Substitutions in a minibinder against a 2OG-Fe(II) oxygenase

The target is a 2OG-Fe(II) oxygenase from unclassified Betaproteobacteria.

Target sequence: MPACALPSPTRDSQSSGISCRRRSLPRSRQRPGIGRGKDRVERSDIRGDRTLWLDEHSPAPAEVALWHTLETLRVALNESTYLGLFAFEGHYALYPPGAFYRRHRDRLRDDDARVLSCVIYLNEAWTAADGGALRLHVSQNEMSDIVPVGGTLVCFLADRYEHEVLPAARERLAVTGWFRRRE

Starting binder sequence: MKKIDKSKVKTYLFDTETGEIKEASEEEARELAKKNKDVFIKYQIGDIAFIHDGNSYSIDFPFED

Structure prediction before any mutation:
């Protein structure tokens, strides 16, 4: 099952990350990362999403196909580039209507193993009128607004591109993550 | 702010069952991804990639028309 098909393949919310996320809201097992993702919505002027980290060793049923596609992509990218991608880590990012994430770059230091930022959209029937674009600043004078249509995966080098999440008129769901190199 | 120039975009097919990525014309890639749910379109510009399945591909193209 392809990862881009996964974002919209199930109508059963019990098996989706949304259901798991709501039940797991009190969970405090957090991995360090940009923005210090939490199970609760942060009401800051910086980011308004709620996060729930994926666990590759205990995937929800709906996540199994996602992990398969991410592994296929990792291998394919390593064969066609020299990025040295070793593993994927990521979390659900759930934005209530009106929530946003200010312009930022995923921080990298020499000891930060994150190589490739990836966002996988899980929304159904999304249109540009709903808002919620990922605004990717590709250079000083160029940008691309990516509408968060389910079945879309966006990848970019984690240390290069500032980006922001624009507010949407409806709930917006994505998996946000990184391919990491071996430390 | 201006959209990314489409002439700088390379188009590929990504077979999610085998892992094969190969260059294709955009027209060829759109046609094949519509026919096969396991084949995705990959658009690449520099270090940025967009990967779409054939079912959601036709809604919006993330670069200029």
């Amino acid at each position: 099952m392809p990862a881009c098909a996964l974002p919209s393949p199930t109508r059963d919310s019990q098996s989706s990350g949304i259901s798991c996320r709501r039940r797991s809201l009190p969970r405090s097992r957090q991995r360090p990362g940009i923005g210090r993702g939490k199970d609760r919505v942060e009401r800051s002027d910086i980011r308004g999403d709620r996060t729930l980290w994926l666990d590759e060793h205990s995937p929800a049923p709906a996540e199994v196909a996602l992990w398969h596609t991410l592994e296929t992509l990792r291998v394919a990218l390593n064969e066609s580039t020299y990025l040295g991608l070793f593993a994927f880590e990521g979390h659900y990012a759930l934005y209530p209507p009106g929530a946003f994430y200010r312009r930022h770059r995923d921080r990298l230091r020499d000891d930060d193993a994150r190589v490739l930022s990836c966002v996988i959209y899980l929304n159904e029937a999304w249109t540009a009128a709903d808002g919620g674009a990922l605004r990717l600043h590709v250079s000083q004078n160029e940008m691309s607004d990516i509408v968060p249509v389910g079945g879309t995966l966006v990848c970019f080098l984690a240390d290069r591109y500032e980006h922001e999440v624009l507010p949407a008129a409806r709930e917006r769901l994505a998996v946000t993550g990184w391919f990491r190199r071996r430390e | 702010m201006k959209k990314i120039d489409k002439s700088k975009v390379k188009t590929y097919l990504f077979d999610t069952e085998t892992g094969e990525i190969k260059e294709a014309s955009e027209e060829e890639a759109r046609e094949l991804a519509k026919k096969n749910k396991d084949v995705f379109i990959k658009y690449q510009i520099g270090d940025i990639a967009f990967i779409h399945d054939g079912n959601s591909y036709s809604i919006d193209f993330p670069f200029e028309d």

Every structure and effect described here comes from computation, and none from experiment.

1. Let's talk about Phe14His + Ile48Phe, with the starting binder as our reference. Binder Phe14, in the first strand, rests on the target's helical Thr72 and Leu73, while Ile48, in the fourth strand, nestles among target Leu136, Val138, Phe156 and Tyr161. The pair is predicted to hurt binding. The mutant cannot be placed reliably on the target. Histidine is more polar and phenylalanine bulkier than what each replaces, so either could disturb a hydrophobic contact.

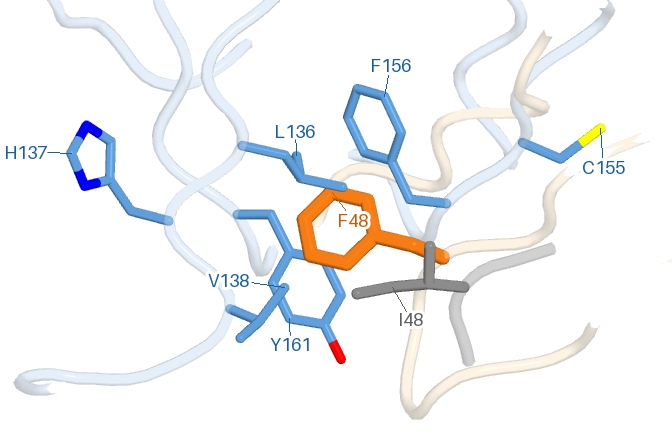
Ile48Phe overlaid on the reference pose near target Leu136, Val138, Phe156 and Tyr161, with the old side chain gray, the new one orange and target residues blue. Each close-up shows one of several predicted models, with close polar atoms joined by dashes; some don't hold up in repeat predictions, and the text doesn't count them.

2. Next is Thr16Pro + Phe40Pro. The binder's loop residue Thr16 grazes target Pro2, His68, Thr69 and Thr72, and Phe40, in the third strand, lies against target Pro2, Ala3 and Cys4. What this pair produces is weaker predicted binding. No dependable arrangement emerges. Proline lacks a backbone NH and suits strands poorly, so the binder's own fold may suffer.

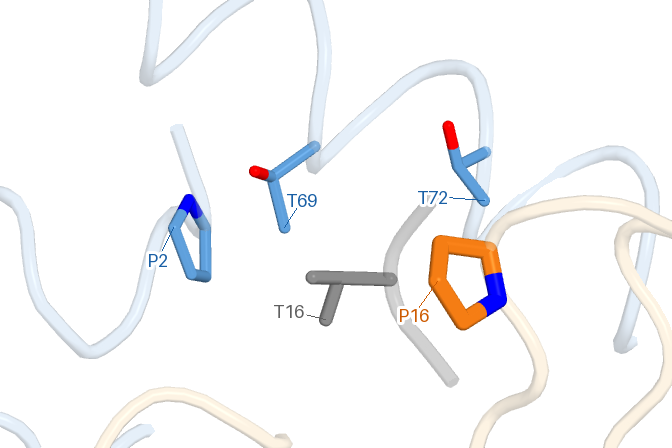
Thr16Pro overlaid on the reference pose, with target Pro2, Thr69 and Thr72.

3. In Asp47Ile + Ile51Asp, two binder positions trade side chains. Loop residue Asp47 forms a salt bridge with target Arg160, hydrogen-bonds to Tyr161 and touches Leu157. Ile51, in the fourth strand, contacts target Cys4, Leu73 and Leu153, pairing backbones with the last. The computed effect on binding is negative. The binder's placement becomes uncertain, plausibly because one substitution removes a complementary charge and the other puts a charge among leucines.

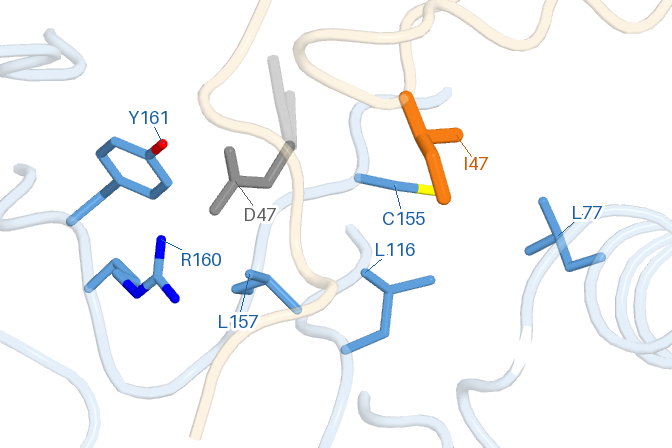
Asp47Ile overlaid on the reference pose, with target Leu157, Arg160 and Tyr161.

4. Let's talk about Thr16Ile + Asp47Ile. Binder Thr16 sits lightly against the target helix, and Asp47 engages target Arg160 and Tyr161. The pair is expected to hurt binding. We get no trustworthy complex. Isoleucine can form neither the salt bridge nor the side-chain hydrogen bond at 47, though its extra bulk at 16 could also matter.

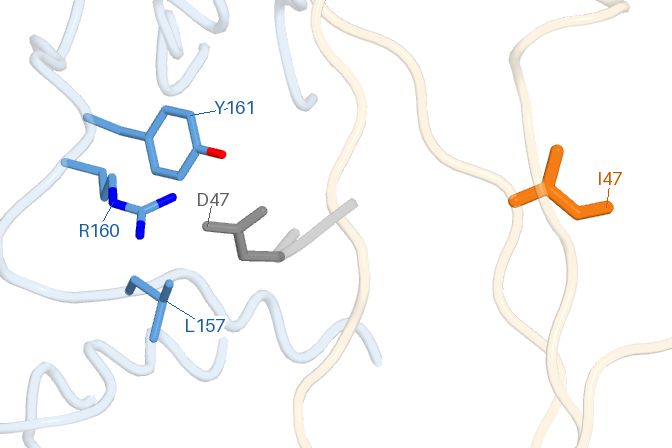
Asp47Ile on the reference pose, beside target Leu157, Arg160 and Tyr161.

5. Phe14Lys changes only the binder ring that covers target Thr72 and Leu73. What it produces in the model is weaker binding. The mutant finds no convincing position. This time we can attribute the loss to one site, where a flexible, charged chain is probably a poor cover for a largely nonpolar patch.

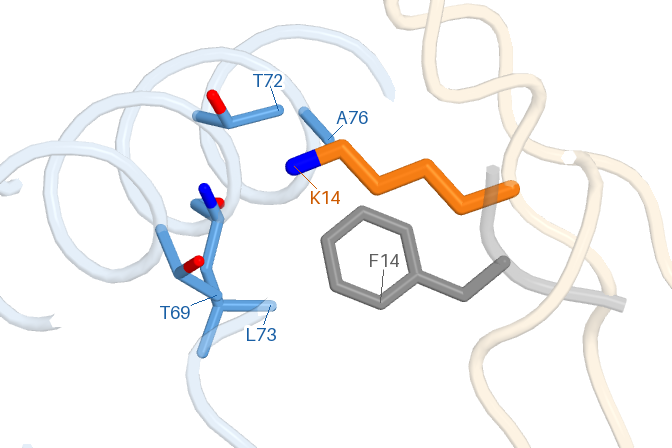
Phe14Lys overlaid on the reference pose, with target Thr69, Thr72, Leu73 and Ala76.

6. Gly19Glu adds a side chain in the binder's second strand, where glycine just brushes target Thr72 and Ala76. The predicted effect on binding is negative. The complex is no longer well defined. Such faint contacts explain little, but glutamate may crowd the helix, or the binder may need glycine's backbone freedom here.

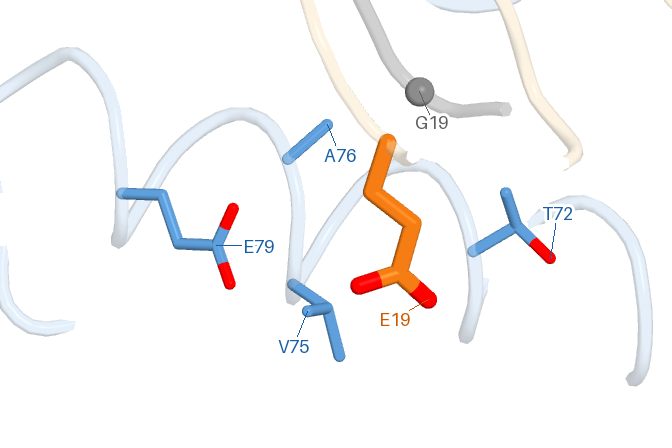
Gly19Glu with target Thr72, Val75, Ala76 and Glu79.

7. Let's talk about Ile51Met. Binder Ile51 touches target Cys4, Leu73 and Leu153 and shares a backbone hydrogen bond with Leu153. The substitution leaves predicted binding about the same. Methionine keeps both interactions with Leu153 but gives up Cys4 and Leu73, and as the binder shifts, its Phe40 leaves target Pro2. A flexible hydrophobic chain seems acceptable here while the backbones stay paired. Without a gain, we keep the starting reference.

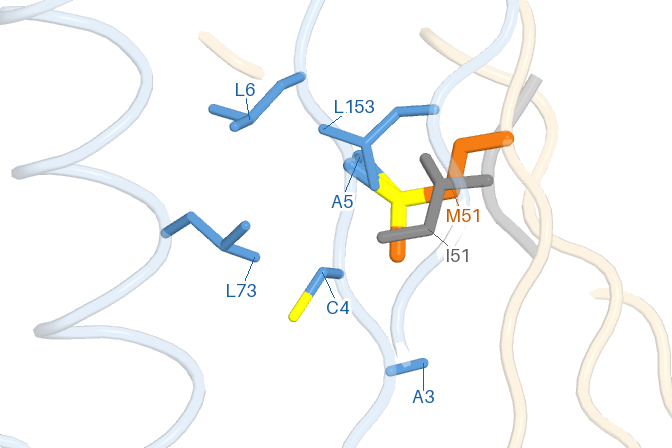
Ile51Met with target Cys4, Leu73 and Leu153.

8. Now consider Asp15Thr + Ala49Arg. Binder Asp15, in the first strand, hardly reaches target Thr72, and Ala49, in the fourth, pairs its backbone with target Cys155. What these substitutions produce is weaker modelled binding. No reliable geometry results. Arginine's charge may be hard to accommodate where the strands meet, but we cannot separate that from losing Asp15.

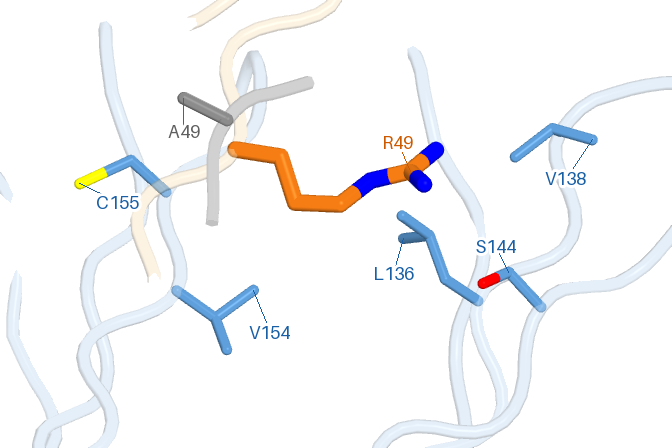
Ala49Arg with target Leu136, Val138, Val154 and Cys155.

9. Phe40Ile + Asp47Lys replaces the binder's ring against target residues Pro2 to Cys4 and its acidic partner for target Arg160. The computed effect on binding is negative. The mutant's position is unresolved. Lysine would face arginine with a like charge, a plausible cause, although the smaller side chain at 40 may contribute.

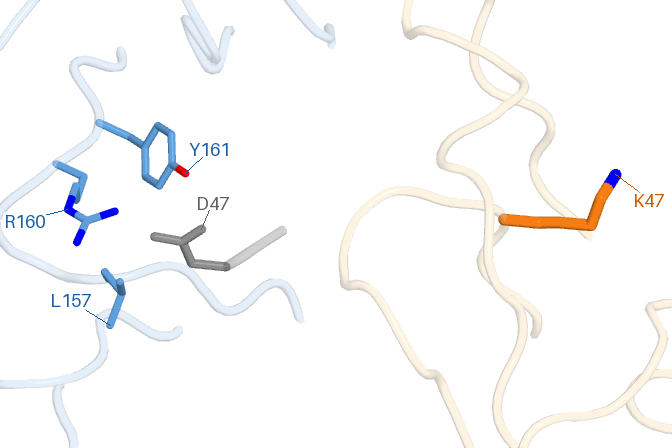
Asp47Lys overlaid on the reference pose, with target Leu157, Arg160 and Tyr161.

10. Let's talk about Thr16Ser. In its binder loop, Thr16 makes only glancing contact with target Pro2, His68, Thr69 and Thr72. The substitution is predicted to help binding greatly. Ser16 makes backbone hydrogen bonds to target His68 and Thr72, and the binder shifts, with its Phe40 leaving target Pro2 and meeting Ile18. Removing a methyl group probably lets the loop settle against the helix, which would fit the losses in mutants carrying proline or isoleucine here. This becomes the reference, and we carry Ser16 forward.

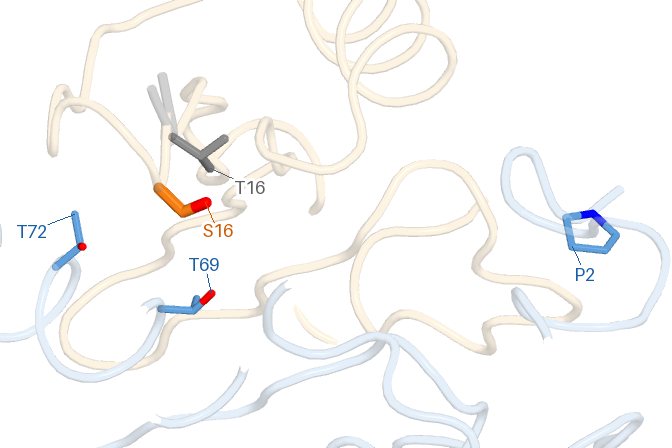
Thr16Ser with target Pro2, Thr69 and Thr72.

11. Phe14Leu alters the binder side chain that still lies on target Thr72 and Leu73 in the new reference. What it produces is much weaker predicted binding. The model cannot settle on a complex. Since leucine is also nonpolar, hydrophobicity alone seems insufficient, and the ring's size and flat face probably matter.

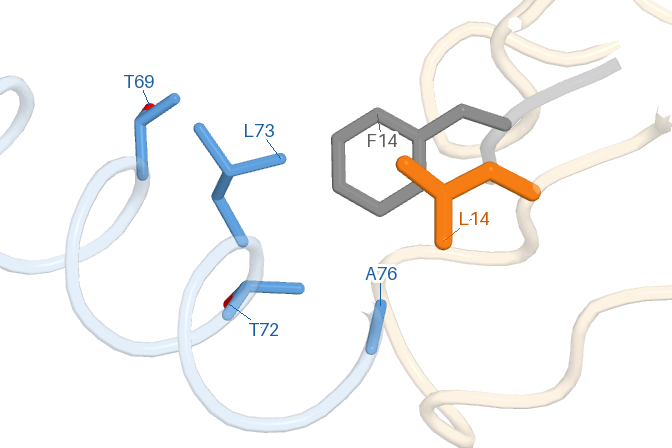
Phe14Leu with target Thr69, Thr72, Leu73 and Ala76.

12. We turn to Phe14Tyr + Ile51Pro. Binder Phe14 and Ile51 both touch target Leu73, and Ile51 also contacts and pairs with target Leu153. The expected effect on binding is strongly negative. No credible placement remains. Proline cannot donate a backbone hydrogen bond and probably disrupts strand pairing, so we cannot tell whether tyrosine alone would be tolerated.

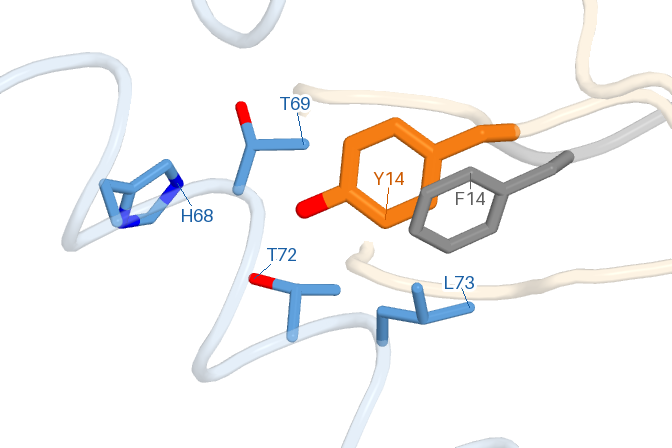
Phe14Tyr overlaid on the reference pose, with target His68, Thr69, Thr72 and Leu73.

13. Let's talk about Ile51Asp + Ser56Ala. Binder Ile51 lies against target Leu73 and Leu153, while loop residue Ser56 skims the target from Val149 to Thr152. The pair is predicted to hurt binding badly. The arrangement is again uncertain. Both mutants with Asp51 lose ground whereas methionine is tolerated, suggesting a need for nonpolar character, though aspartate has not appeared alone.

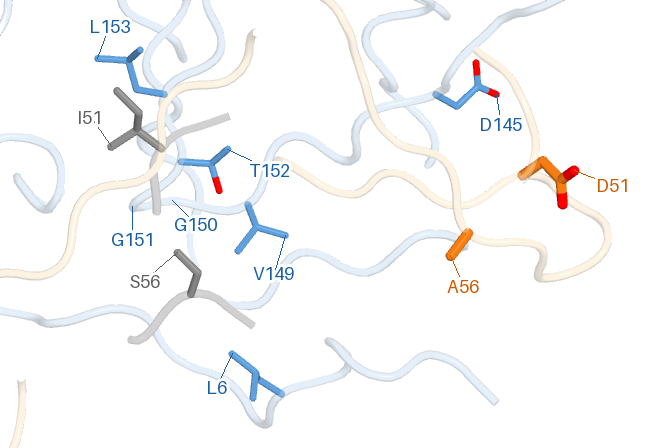
Ile51Asp + Ser56Ala overlaid on the reference pose, with target Val149, Gly150, Gly151, Thr152 and Leu153.

14. Ile51Val + Glu64Tyr shortens the binder side chain against target Leu73 and Leu153 and replaces a loop glutamate that has no lasting target contact. What the pair produces is far weaker computed binding. We get no dependable structure for the complex. Valine may be too short to fill the space, or Tyr64 may act indirectly; the contacts do not decide it.

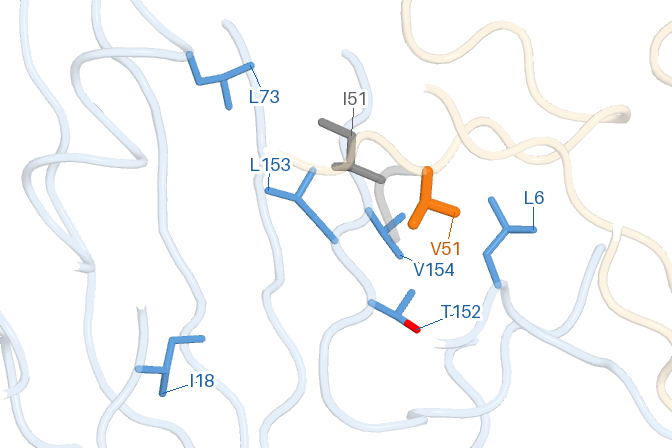
Ile51Val with target Leu73, Thr152, Leu153 and Val154.

15. Next comes Phe14Ala + Ser58Thr. Binder Phe14 covers target Thr72 and Leu73, while Ser58, in a loop, has no consistent target partner. The modelled effect on binding is strongly negative. The binder has no well-defined position. Removing the ring is the likelier cause, given the single substitutions at 14, though Thr58 is untested alone.

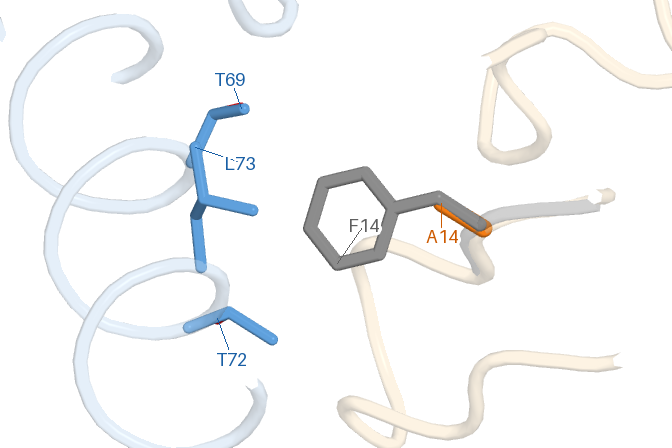
Phe14Ala overlaid on the reference pose, with target Thr69, Thr72 and Leu73.

16. Let's talk about Phe14Leu + Phe40Ile. Binder Phe14 meets target Thr72 and Leu73, and in this reference Phe40 rests on target Ile18 and Thr69. Replacing both rings is predicted to hurt binding severely. No reliable complex emerges. Phe14Leu causes a large loss by itself, so we learn little about position 40.

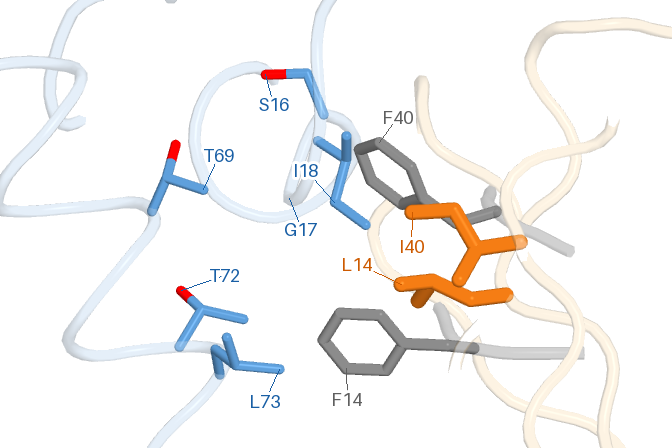
Phe14Leu + Phe40Ile with target Ile18, Thr69, Thr72 and Leu73.

17. Asp53Tyr + Pro62Ser changes two binder loop residues. Asp53, just past the fourth strand, touches target Gly151 and shares a backbone hydrogen bond with it, while Pro62 grazes target Ser144. What the pair produces is much weaker predicted binding. The mutant cannot be positioned with confidence. Tyrosine might crowd the end of the paired strands, or losing proline might loosen the binder's tail.

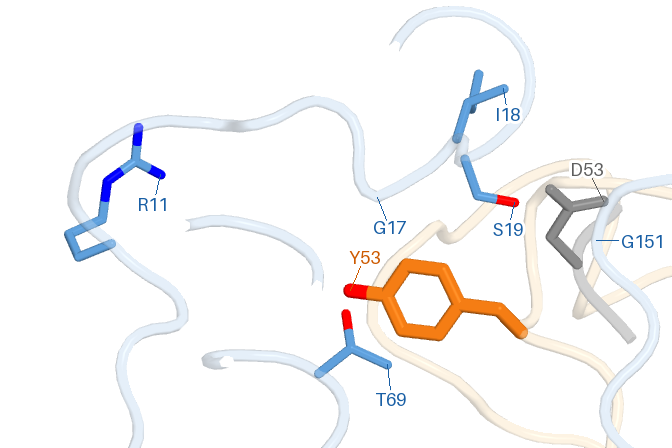
Asp53Tyr with target Arg11, Ile18, Ser19, Thr69 and Gly151.

18. Now take Lys37Arg + Ala49Met. The binder's loop residue Lys37 touches the target's Ser16, and Ala49 pairs its backbone with target Cys155. The predicted effect on binding is strongly positive. Met49 keeps that hydrogen bond and adds side-chain contact with target Leu73, Leu77 and Cys155. Arg37 hydrogen-bonds to the backbone of target Asp12 and lies against Arg11, despite their like charges. Elsewhere, binder Asp38 and Lys8 gain salt bridges to target Arg11 and Glu142 respectively, while binder Lys2 loses touch with Glu142.

Methionine plausibly fills a hydrophobic space that alanine leaves empty and charged arginine would suit poorly, and Asp38 may offset the repulsion at Arg37. Neither substitution is isolated, so we credit the pair and keep both.

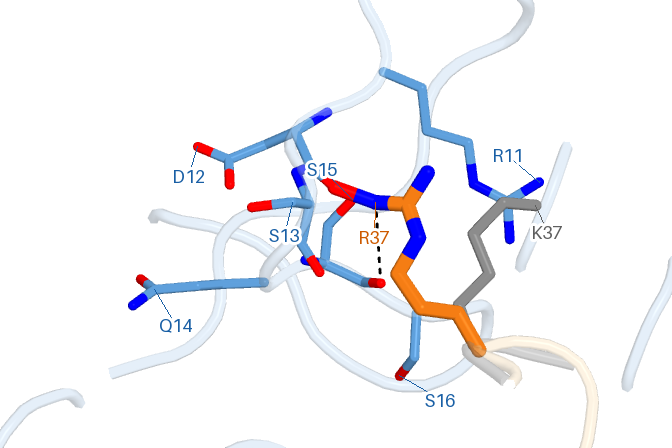
Lys37Arg with target Arg11, Asp12 and Ser16.

The best design overall is Thr16Ser + Lys37Arg + Ala49Met, with a confidently modelled interface and far better predicted binding than the start.

Final binder sequence: MKKIDKSKVKTYLFDSETGEIKEASEEEARELAKKNRDVFIKYQIGDIMFIHDGNSYSIDFPFED

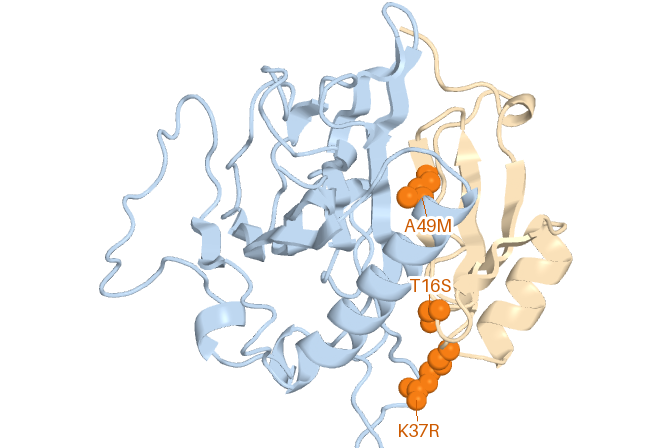
The whole final complex, with the target pale blue, the binder pale orange and the side chains that differ from the start as orange spheres.

So what does this target want? The predictions favor a binder strand that pairs with the target's own, through backbone hydrogen bonds from binder positions 49, 51 and 53 to target Cys155, Leu153 and Gly151. Its side chains are mostly nonpolar: Ile48 against target Leu136, Val138, Phe156 and Tyr161, Met49 toward Leu73 and Leu77, Phe50 against Ile146 and Val154, and isoleucine or methionine at 51 against Leu153.

Along the target helix, they favor phenylalanine at binder position 14, a small serine at 16 and glycine over glutamate at 19, all supported by single substitutions. Around the edges, the best model has binder Phe40 on target Ile18 and Thr69, Asp47 facing Arg160, Lys8 facing Glu142, and Arg37 and Asp38 beside Arg11, although none of these is tested alone.

The predictions argue most directly against replacing binder Phe14 with lysine or leucine. Less certainly, because the evidence comes from paired substitutions, they disfavor proline in the contacting strands, charge at binder positions 49 or 51, and loss of the acid at 47.